Student: The target is ribonuclease H from Rhizobiaceae, with this sequence: MVNVYADGSFRQTSSTGGWAFVVFQNGQEIHRAHGFATGMSNNSFELMAVLKATAWIATERASTSATIWTDSRQTVKGCQISRAIWRNNGWRRIEANPKKRKRVIQDAALWKELDHQLTANPHIRIAWCRGHDDIPGNELADAMARTAAMETHVTIG

The starting binder is: MTIEEIKQEIESALKNKNHYKAALMTMALYRKVGDKDEILSFIRNVLKAQGVSEDMQDIHEDFRSEVIDDAN

A model of the two together, with the target as the first chain:
Amino acid sequence: MVNVYADGSFRQTSSTGGWAFVVFQNGQEIHRAHGFATGMSNNSFELMAVLKATAWIATERASTSATIWTDSRQTVKGCQISRAIWRNNGWRRIEANPKKRKRVIQDAALWKELDHQLTANPHIRIAWCRGHDDIPGNELADAMARTAAMETHVTIG
Amino acid sequence: MTIEEIKQEIESALKNKNHYKAALMTMALYRKVGDKDEILSFIRNVLKAQGVSEDMQDIHEDFRSEVIDDAN
Repeated sequence: MVNVYADGSFRQTSSTGGWAFVVFQNGQEIHRAHGFATGMSNNSFELMAVLKATAWIATERASTSATIWTDSRQTVKGCQISRAIWRNNGWRRIEANPKKRKRVIQDAALWKELDHQLTANPHIRIAWCRGHDDIPGNELADAMARTAAMETHVTIG
Repeated sequence: MTIEEIKQEIESALKNKNHYKAALMTMALYRKVGDKDEILSFIRNVLKAQGVSEDMQDIHEDFRSEVIDDAN
């Protein structure tokens, strides 16, 4: 049983963000990763964290049931509900009234890649966990993502 | 389709995790009923009866509210 905690962080003042995930197998931490980038948004880094975690599992734990935990309701909504709708709707938001046209899907490229990975790897589940609720894996991923967002300031020197 | 037929299609679609059909039928239901809160309550009751957790009920409600708002 593999449990992964993924989280993203975005610093609006510097337009920098970080993503992180930590992997547990049989209650033991076996891997962690993080990265950073400039631009984008908080939702983008939440999504990126889950995508990076999904890609790692697909490669390094290809035959093992895995759950990726995120505290991002938008990411869970996208993974569990929206991506199937978007795929069947030409990768556009569903809308009944052309006069009320809505925006294209934010981060569509990331969502297409995550959709491809999840579809190819049905042993990977995306689940929601409450943020800031004393869940050690989630708190670790959050701290790593925040630190990664600040690494842009330190390493850019 | 009648309101009851659309409601049955939504219930079946949600049970089978056919979220595209559930979204299309939700828009069709809204066109006949015209009351956003009535539709959201119906969907929450369906999900509750299907054993969906309260957290996922909230996520579904957020999504359905968004779909209805886009249709207006």

Tutor: All structures and shifts in binding here are predictions, not measurements.

Student: What does p.Phe63Asp do to the binder?

Tutor: It is predicted to weaken binding greatly. Phe63, in the binder's fourth helix, lies against target Lys77, Ile81 and Ile85. The mutant cannot be placed reliably, but a charge probably suits that greasy surface badly.

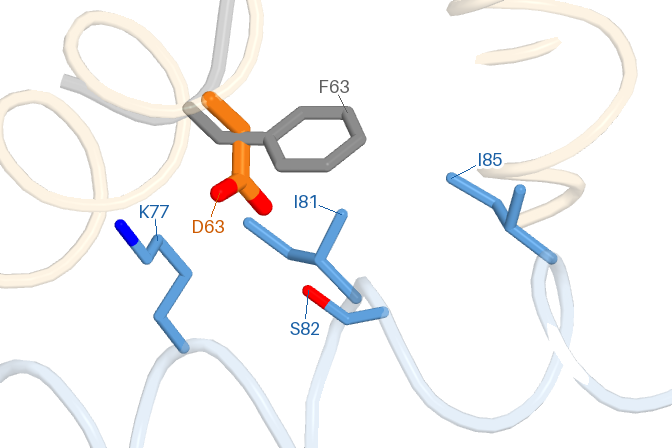
The p.Phe63Asp mutant is laid onto the earlier pose near target Lys77, Ile81 and Ile85, with the old side chain gray, the new orange and target residues blue. Dashes in these pictures mark polar contacts in a single prediction; the discussion ignores those that don't recur across predictions.

Student: And next door, p.Arg64Tyr?

Tutor: That outperforms the start in silico and becomes the current lead. Arg64 only grazes target Ile81, and tyrosine makes no lasting contact, so the contacts leave the gain unexplained.

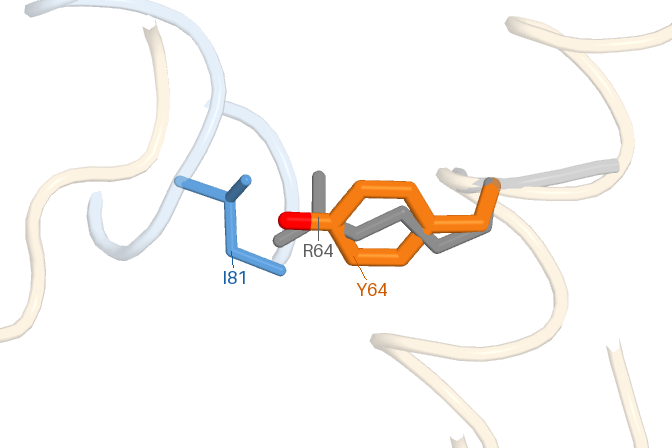
Here p.Arg64Tyr appears with target Ile81.

Student: What about p.Leu24Phe with p.Asp58His?

Tutor: The mutant ranks lower. Position 24, in the second helix, rests on target Ile94 either way. In the fourth, His58 leans on target Arg73, which aspartate hardly reached. Binder His19 loses its hydrogen bond to the target's Gln80 backbone. Neither change can be blamed alone.

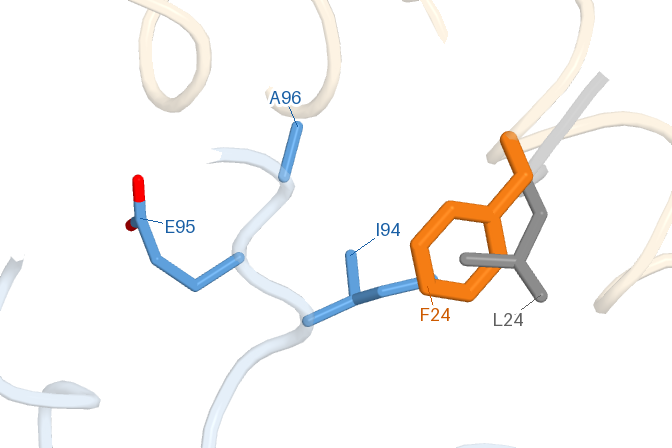
The p.Leu24Phe change is shown near target Ile94, Glu95 and Ala96.

Student: How does p.Phe63Asp fare with Tyr64 present?

Tutor: It underperforms the current lead badly, again with no trustworthy pose. The neighbouring tyrosine apparently cannot replace the ring's packing against the target helix.

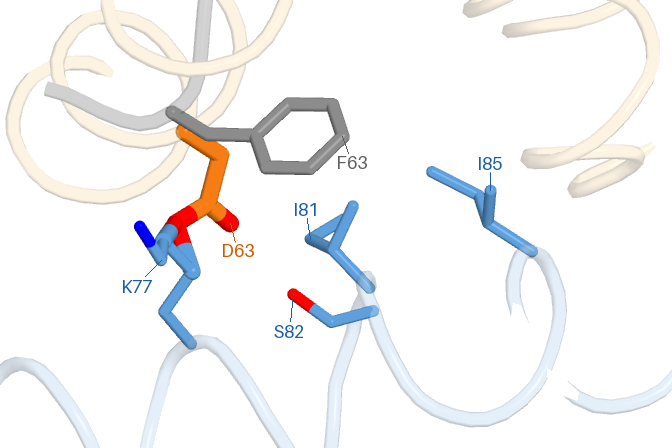
Target Lys77, Ile81, Ser82 and Ile85 surround p.Phe63Asp.

Student: And p.Tyr20Gln with p.Asp58Ser?

Tutor: This is a better predicted binder, and both changes join the current lead. In the second helix, Tyr20's packing on target Ile85 and Ile94 gives way to a glutamine hydrogen bond with target Asn89. Ser58 hydrogen-bonds to target Arg73 through both backbone and side chain, while binder Asp62 switches its salt bridge from target Lys77 to Arg73. Better polar pairing may help, though the credit cannot be divided.

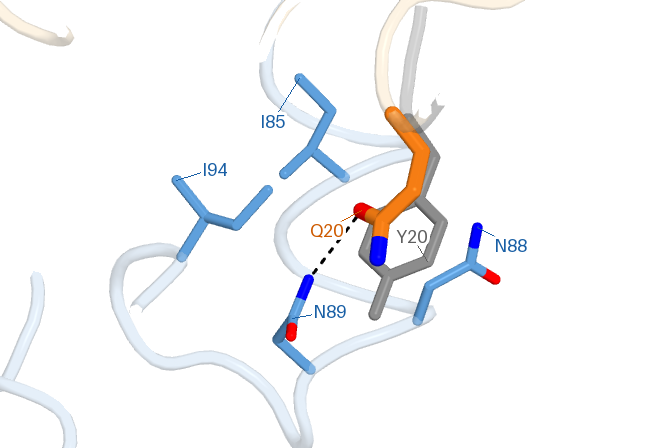
Here p.Tyr20Gln is drawn with target Ile85, Asn88, Asn89 and Ile94.

Student: What happens with p.Asp70Trp?

Tutor: It underperforms in silico. Asp70, ending the fourth helix, forms salt bridges with target Arg93 and Arg103. Tryptophan trades these for packing on target Ile94, and binder His19 loses its hydrogen bond. This positive patch seems to prefer an acid to bulk.

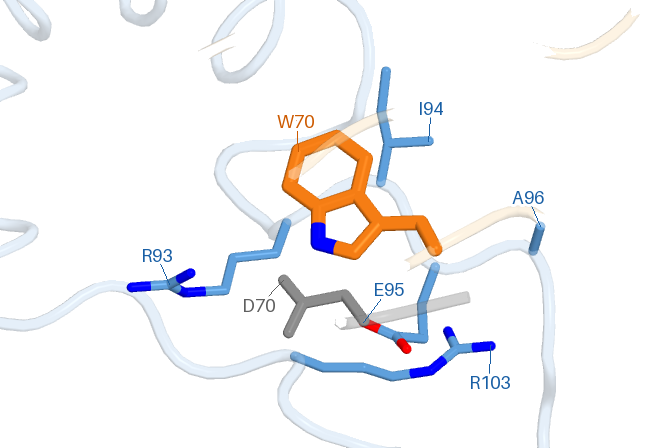
The p.Asp70Trp change is shown with target Arg93, Ile94 and Arg103.

Student: And p.Arg31Ala with p.Glu66Pro?

Tutor: Together they are predicted to weaken binding. Arg31, in the second helix, only brushes target Ala96, whereas Glu66 forms a salt bridge with target Lys77. Neither replacement holds a contact, and binder residues 19, 20 and 24 lose interactions too. Proline may disturb the fourth helix besides removing a charge, but its effect is not isolated.

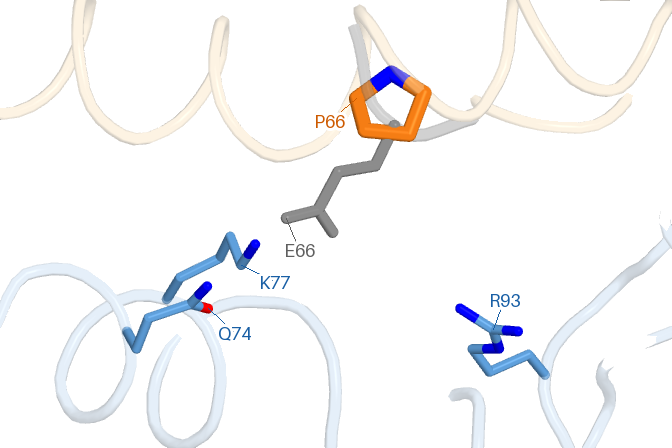
Here p.Glu66Pro appears with target Gln74, Lys77 and Arg93.

Student: How about p.Ala23Gln with p.Ala71Met?

Tutor: The pair ranks higher and is carried forward. Ala23, in the second helix, scarcely reaches target Ile85 and Ile94; glutamine nestles against both. Near the binder's end, Met71 reaches target Ala96, where alanine had no stable contact. Binder Asp70 swaps target Arg103 for Lys102, and binder Gln20 lets go of target Asn89. The longer side chains plausibly fill gaps, though either could supply the gain.

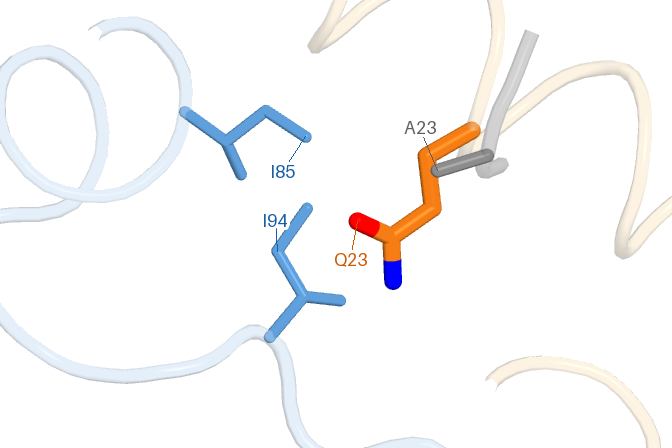
The p.Ala23Gln change is drawn with target Ile85 and Ile94.

Student: What of p.Gln23Gly with p.Asn72Trp?

Tutor: That is a much poorer predicted binder. Glycine gives up most of the packing on those isoleucines, and terminal Trp72 lacks the backbone hydrogen bond Asn72 made to target Lys100. Binder His19 also loses its hold on target Gln80 and Ile85. Glycine could leave a hole and loosen the helix, but tryptophan may share the blame.

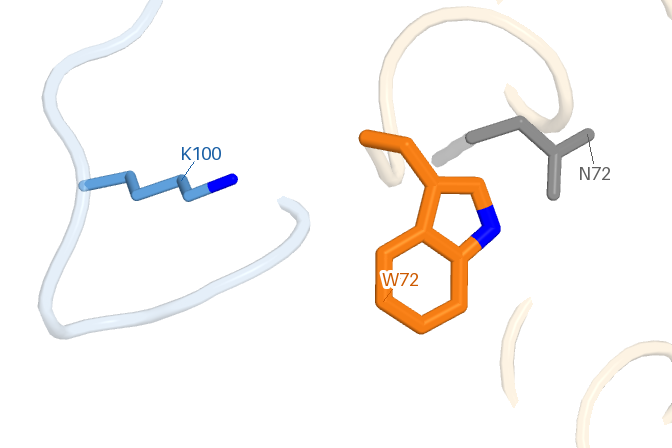
For p.Asn72Trp, the old binder is laid onto the new pose beside target Lys100.

Student: And p.Ile59Asp?

Tutor: It ranks lower. Ile59, in the fourth helix, fits against target Val76, Lys77 and Trp128. Aspartate gains a salt bridge to target Arg73 instead, while binder Ser58 loses its bonds to that arginine and binder Asp55 leaves target Trp128. The new charge pairing seems not to repay the lost packing.

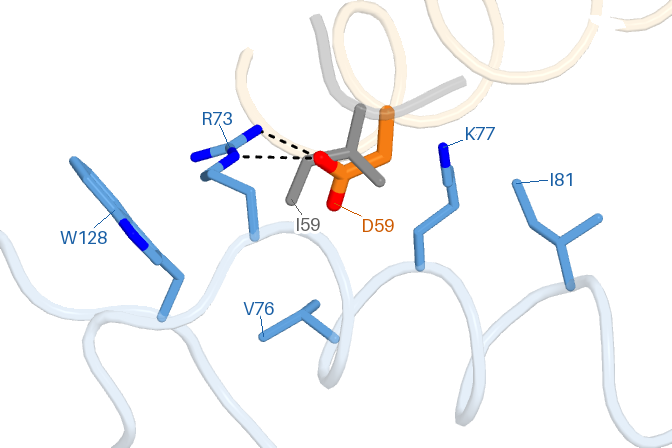
Here p.Ile59Asp is shown with target Arg73, Val76, Lys77 and Trp128.

Student: What does p.Gln20Arg do?

Tutor: The ranking stays about level, so Gln20 remains. Glutamine now only skims the target, whereas arginine lies on target Ile85 and Asn88 and hydrogen-bonds to Asn89 and the Asn88 backbone. Extra contacts need not improve a prediction.

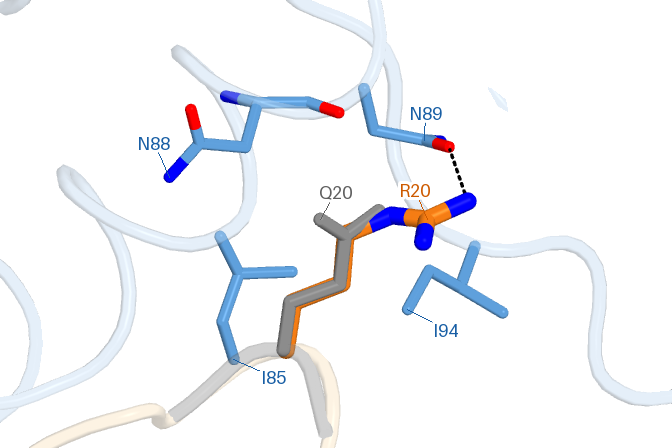
Target Ile85, Asn88, Asn89 and Ile94 accompany p.Gln20Arg.

Student: And p.Ile59Leu with p.Phe63Ala?

Tutor: This mutant underperforms the current lead. Leucine keeps target Val76 and Lys77 but exchanges Trp128 for Arg73; alanine keeps target Lys77 and Ile81 but misses Ile85. Binder residues 19, 23 and 24 also lose isoleucine contacts, despite new hydrogen bonds nearby. Thinner hydrophobic packing is a likely cause, attributable to neither change alone.

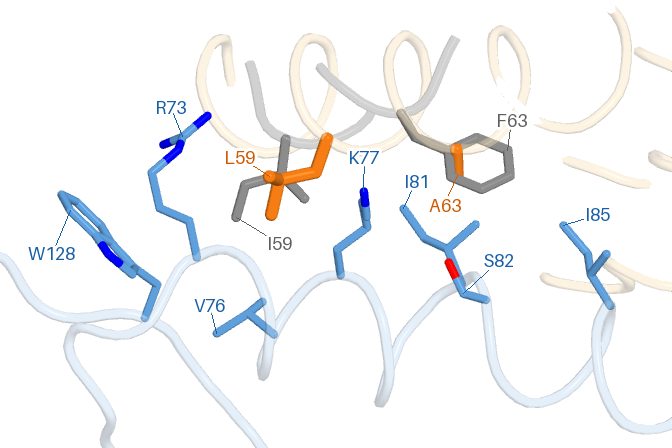
Both p.Ile59Leu and p.Phe63Ala appear with target Arg73, Val76, Lys77, Ile81, Ile85 and Trp128.

Student: What about p.Gln20Leu with p.Phe63His?

Tutor: Predicted binding is much the same, and the current lead stays. Leu20 settles on target Asn88 and Ile94. His63 misses target Ile85 but still covers Lys77 and Ile81, so another ring may suffice, unless leucine offsets a loss.

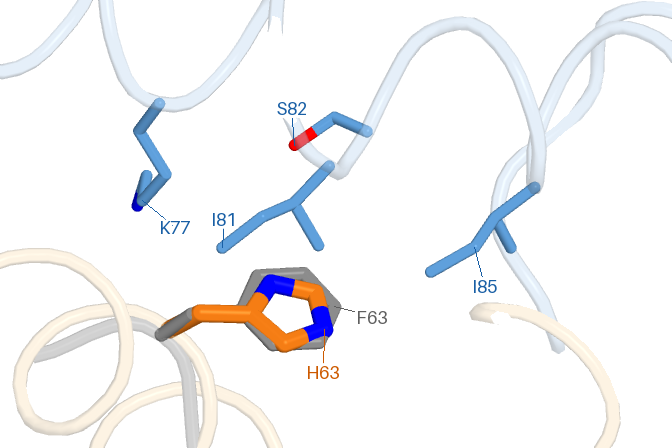
The p.Phe63His change is shown with target Lys77, Ile81 and Ile85.

Student: And p.Phe63Asp on the current lead?

Tutor: It ranks far lower. Aspartate touches only target Lys77, abandoning Ile81 and Ile85, and binder Gln23 slips off target Ile94. Even with a lysine nearby, nonpolar coverage appears to matter more than an opposite charge.

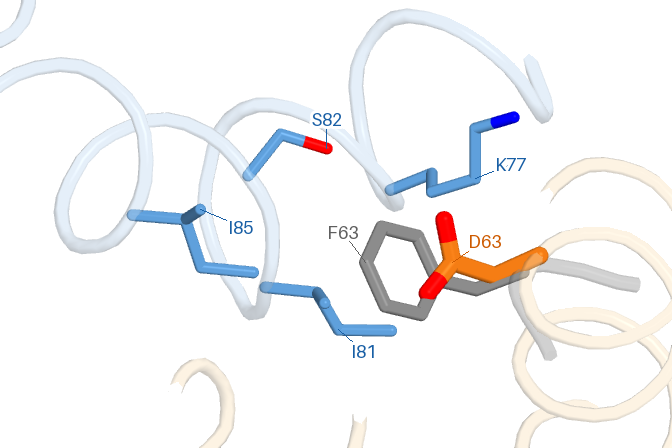
Here p.Phe63Asp is drawn among target Lys77, Ile81, Ser82 and Ile85.

Student: How does p.Asp62Ser do?

Tutor: It ranks about equally and is not kept. At this fourth-helix position, a hydrogen bond to target Lys77 replaces the salt bridge to target Arg73, suggesting that a neutral polar group serves as well.

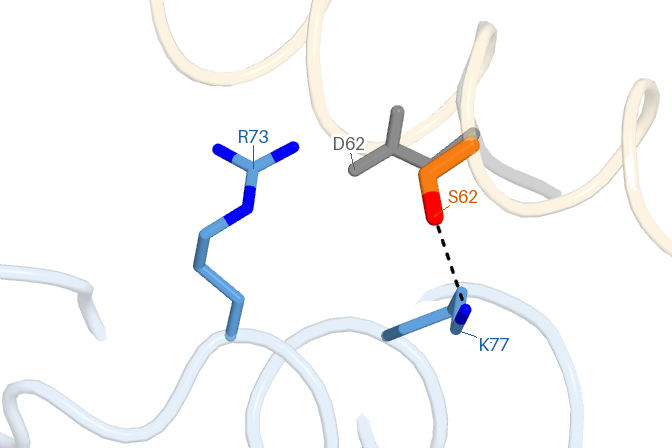
The p.Asp62Ser change appears with target Arg73 and Lys77.

Student: And p.Gln20Met?

Tutor: Predicted binding hardly moves, so glutamine stays. Methionine lies against target Asn88, Asn89 and Ile94, yet this closer packing earns no more than arginine's hydrogen bonds did.

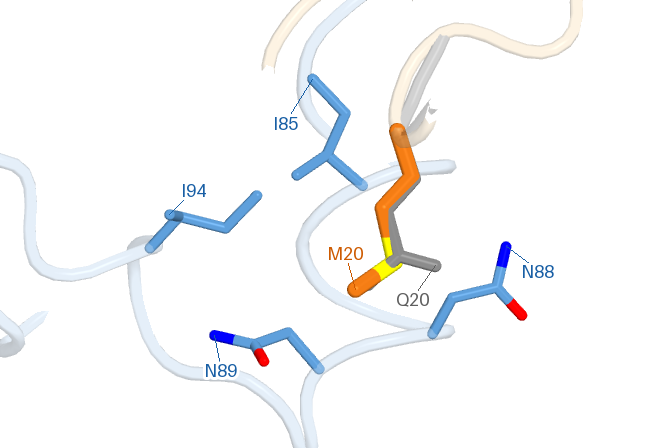
Here p.Gln20Met is shown near target Ile85, Asn88, Asn89 and Ile94.

Student: What about p.His19Met?

Tutor: It matches the current lead in silico without replacing it. Methionine retains the packing on target Ile81 and Ile85 but drops the hydrogen bond to the Gln80 backbone. That bond looks dispensable, so its loss probably does not by itself explain the earlier declines.

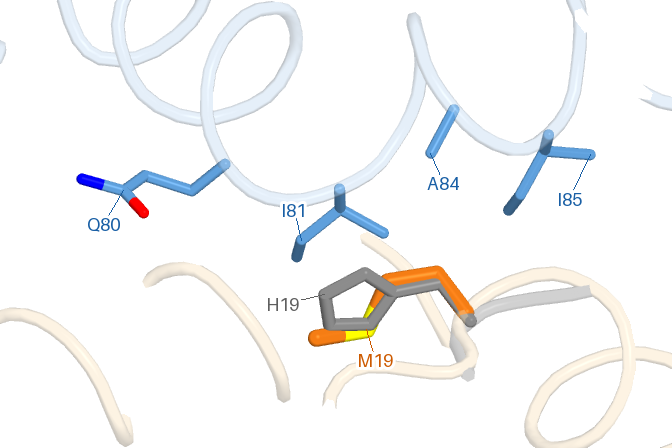
Target Gln80, Ile81, Ala84 and Ile85 are drawn around p.His19Met.

Student: And p.Gln20Glu with p.Met56Asp?

Tutor: The ranking is essentially unchanged, and neither is adopted. Glu20 rests on target Asn88 and Ile94. In the fourth helix, Asp56 hydrogen-bonds to target Gln80, where methionine lay against Gln80 and Val76. An acid seems easier to accommodate here than at 59 or 63.

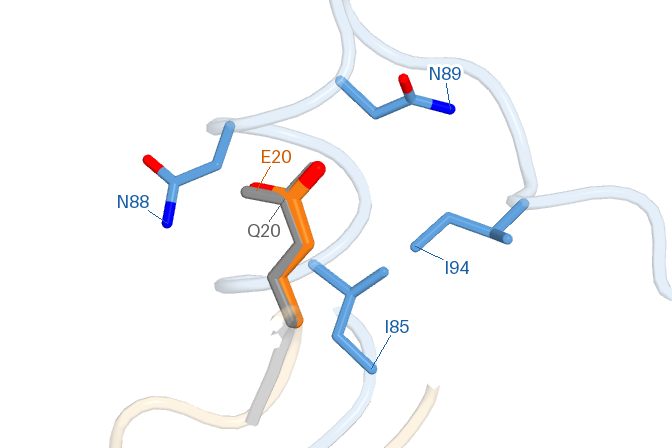
The p.Gln20Glu change is shown with target Ile85, Asn88, Asn89 and Ile94.

Student: What of p.His19Arg with p.Gln20Met?

Tutor: They are predicted to bind about as well as the current lead, which stands. Arginine preserves histidine's contacts and adds target Ala84, while Met20 packs as it did alone. Binder Asp70 shifts from target Lys102 to Arg103, and binder Asn72 releases target Lys100, with no evident net cost.

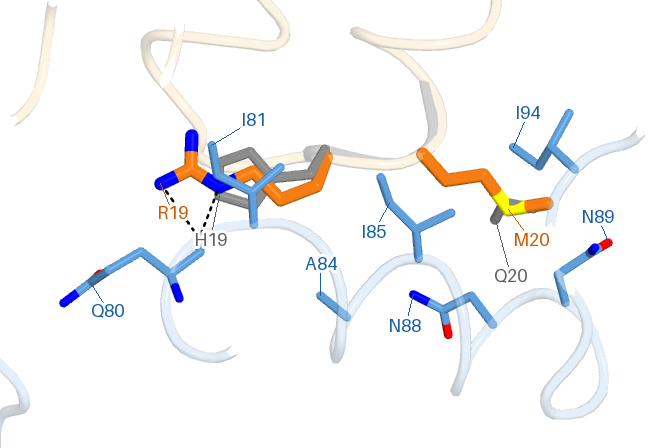
Both p.His19Arg and p.Gln20Met appear with target Gln80, Ile81, Ala84, Ile85, Asn88, Asn89 and Ile94.

Student: Which design comes out best overall?

Tutor: The one carrying p.Tyr20Gln, p.Ala23Gln, p.Asp58Ser, p.Arg64Tyr and p.Ala71Met. It ranks far above the start, with a confidently predicted interface. Its sequence is: MTIEEIKQEIESALKNKNHQKAQLMTMALYRKVGDKDEILSFIRNVLKAQGVSEDMQSIHEDFYSEVIDDMN

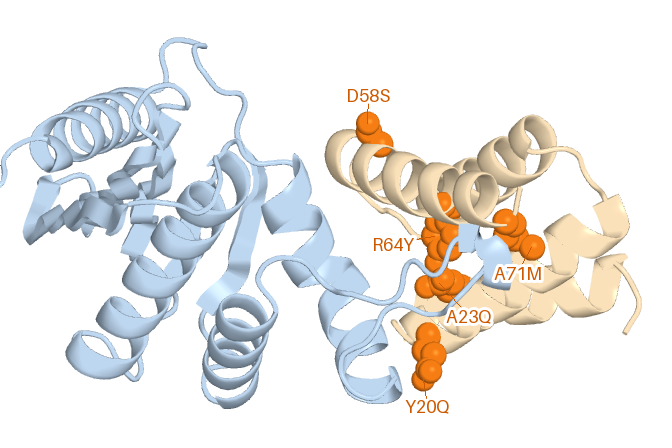
The whole final complex shows the target in pale blue, the binder in pale orange and side chains differing from the start as orange spheres.

Student: So what does this target want from a binder?

Tutor: The predictions favor a well-packed, largely nonpolar centre. That means isoleucine at binder position 59 against target Val76, Lys77 and Trp128, and a ring such as phenylalanine at 63 over target Lys77 and Ile81. Binder residues 19, 23, 24 and 27 need enough length to cover target Ile81, Ile85 and Ile94 between them.

Around that centre, they favor acids at binder 66 and 70 facing the target's lysines and arginines, with the evidence clearest at 70. Gln23, Ser58 and Met71 each arrive in a successful pair, and Tyr64 helps for no visible reason. Positions 19, 20 and 62 tolerate substitution, as apparently does 56.

They argue against aspartate at 59 and especially 63, and against tryptophan at 70. On evidence from paired changes only, also avoid alanine at 63, glycine at 23 and proline at 66.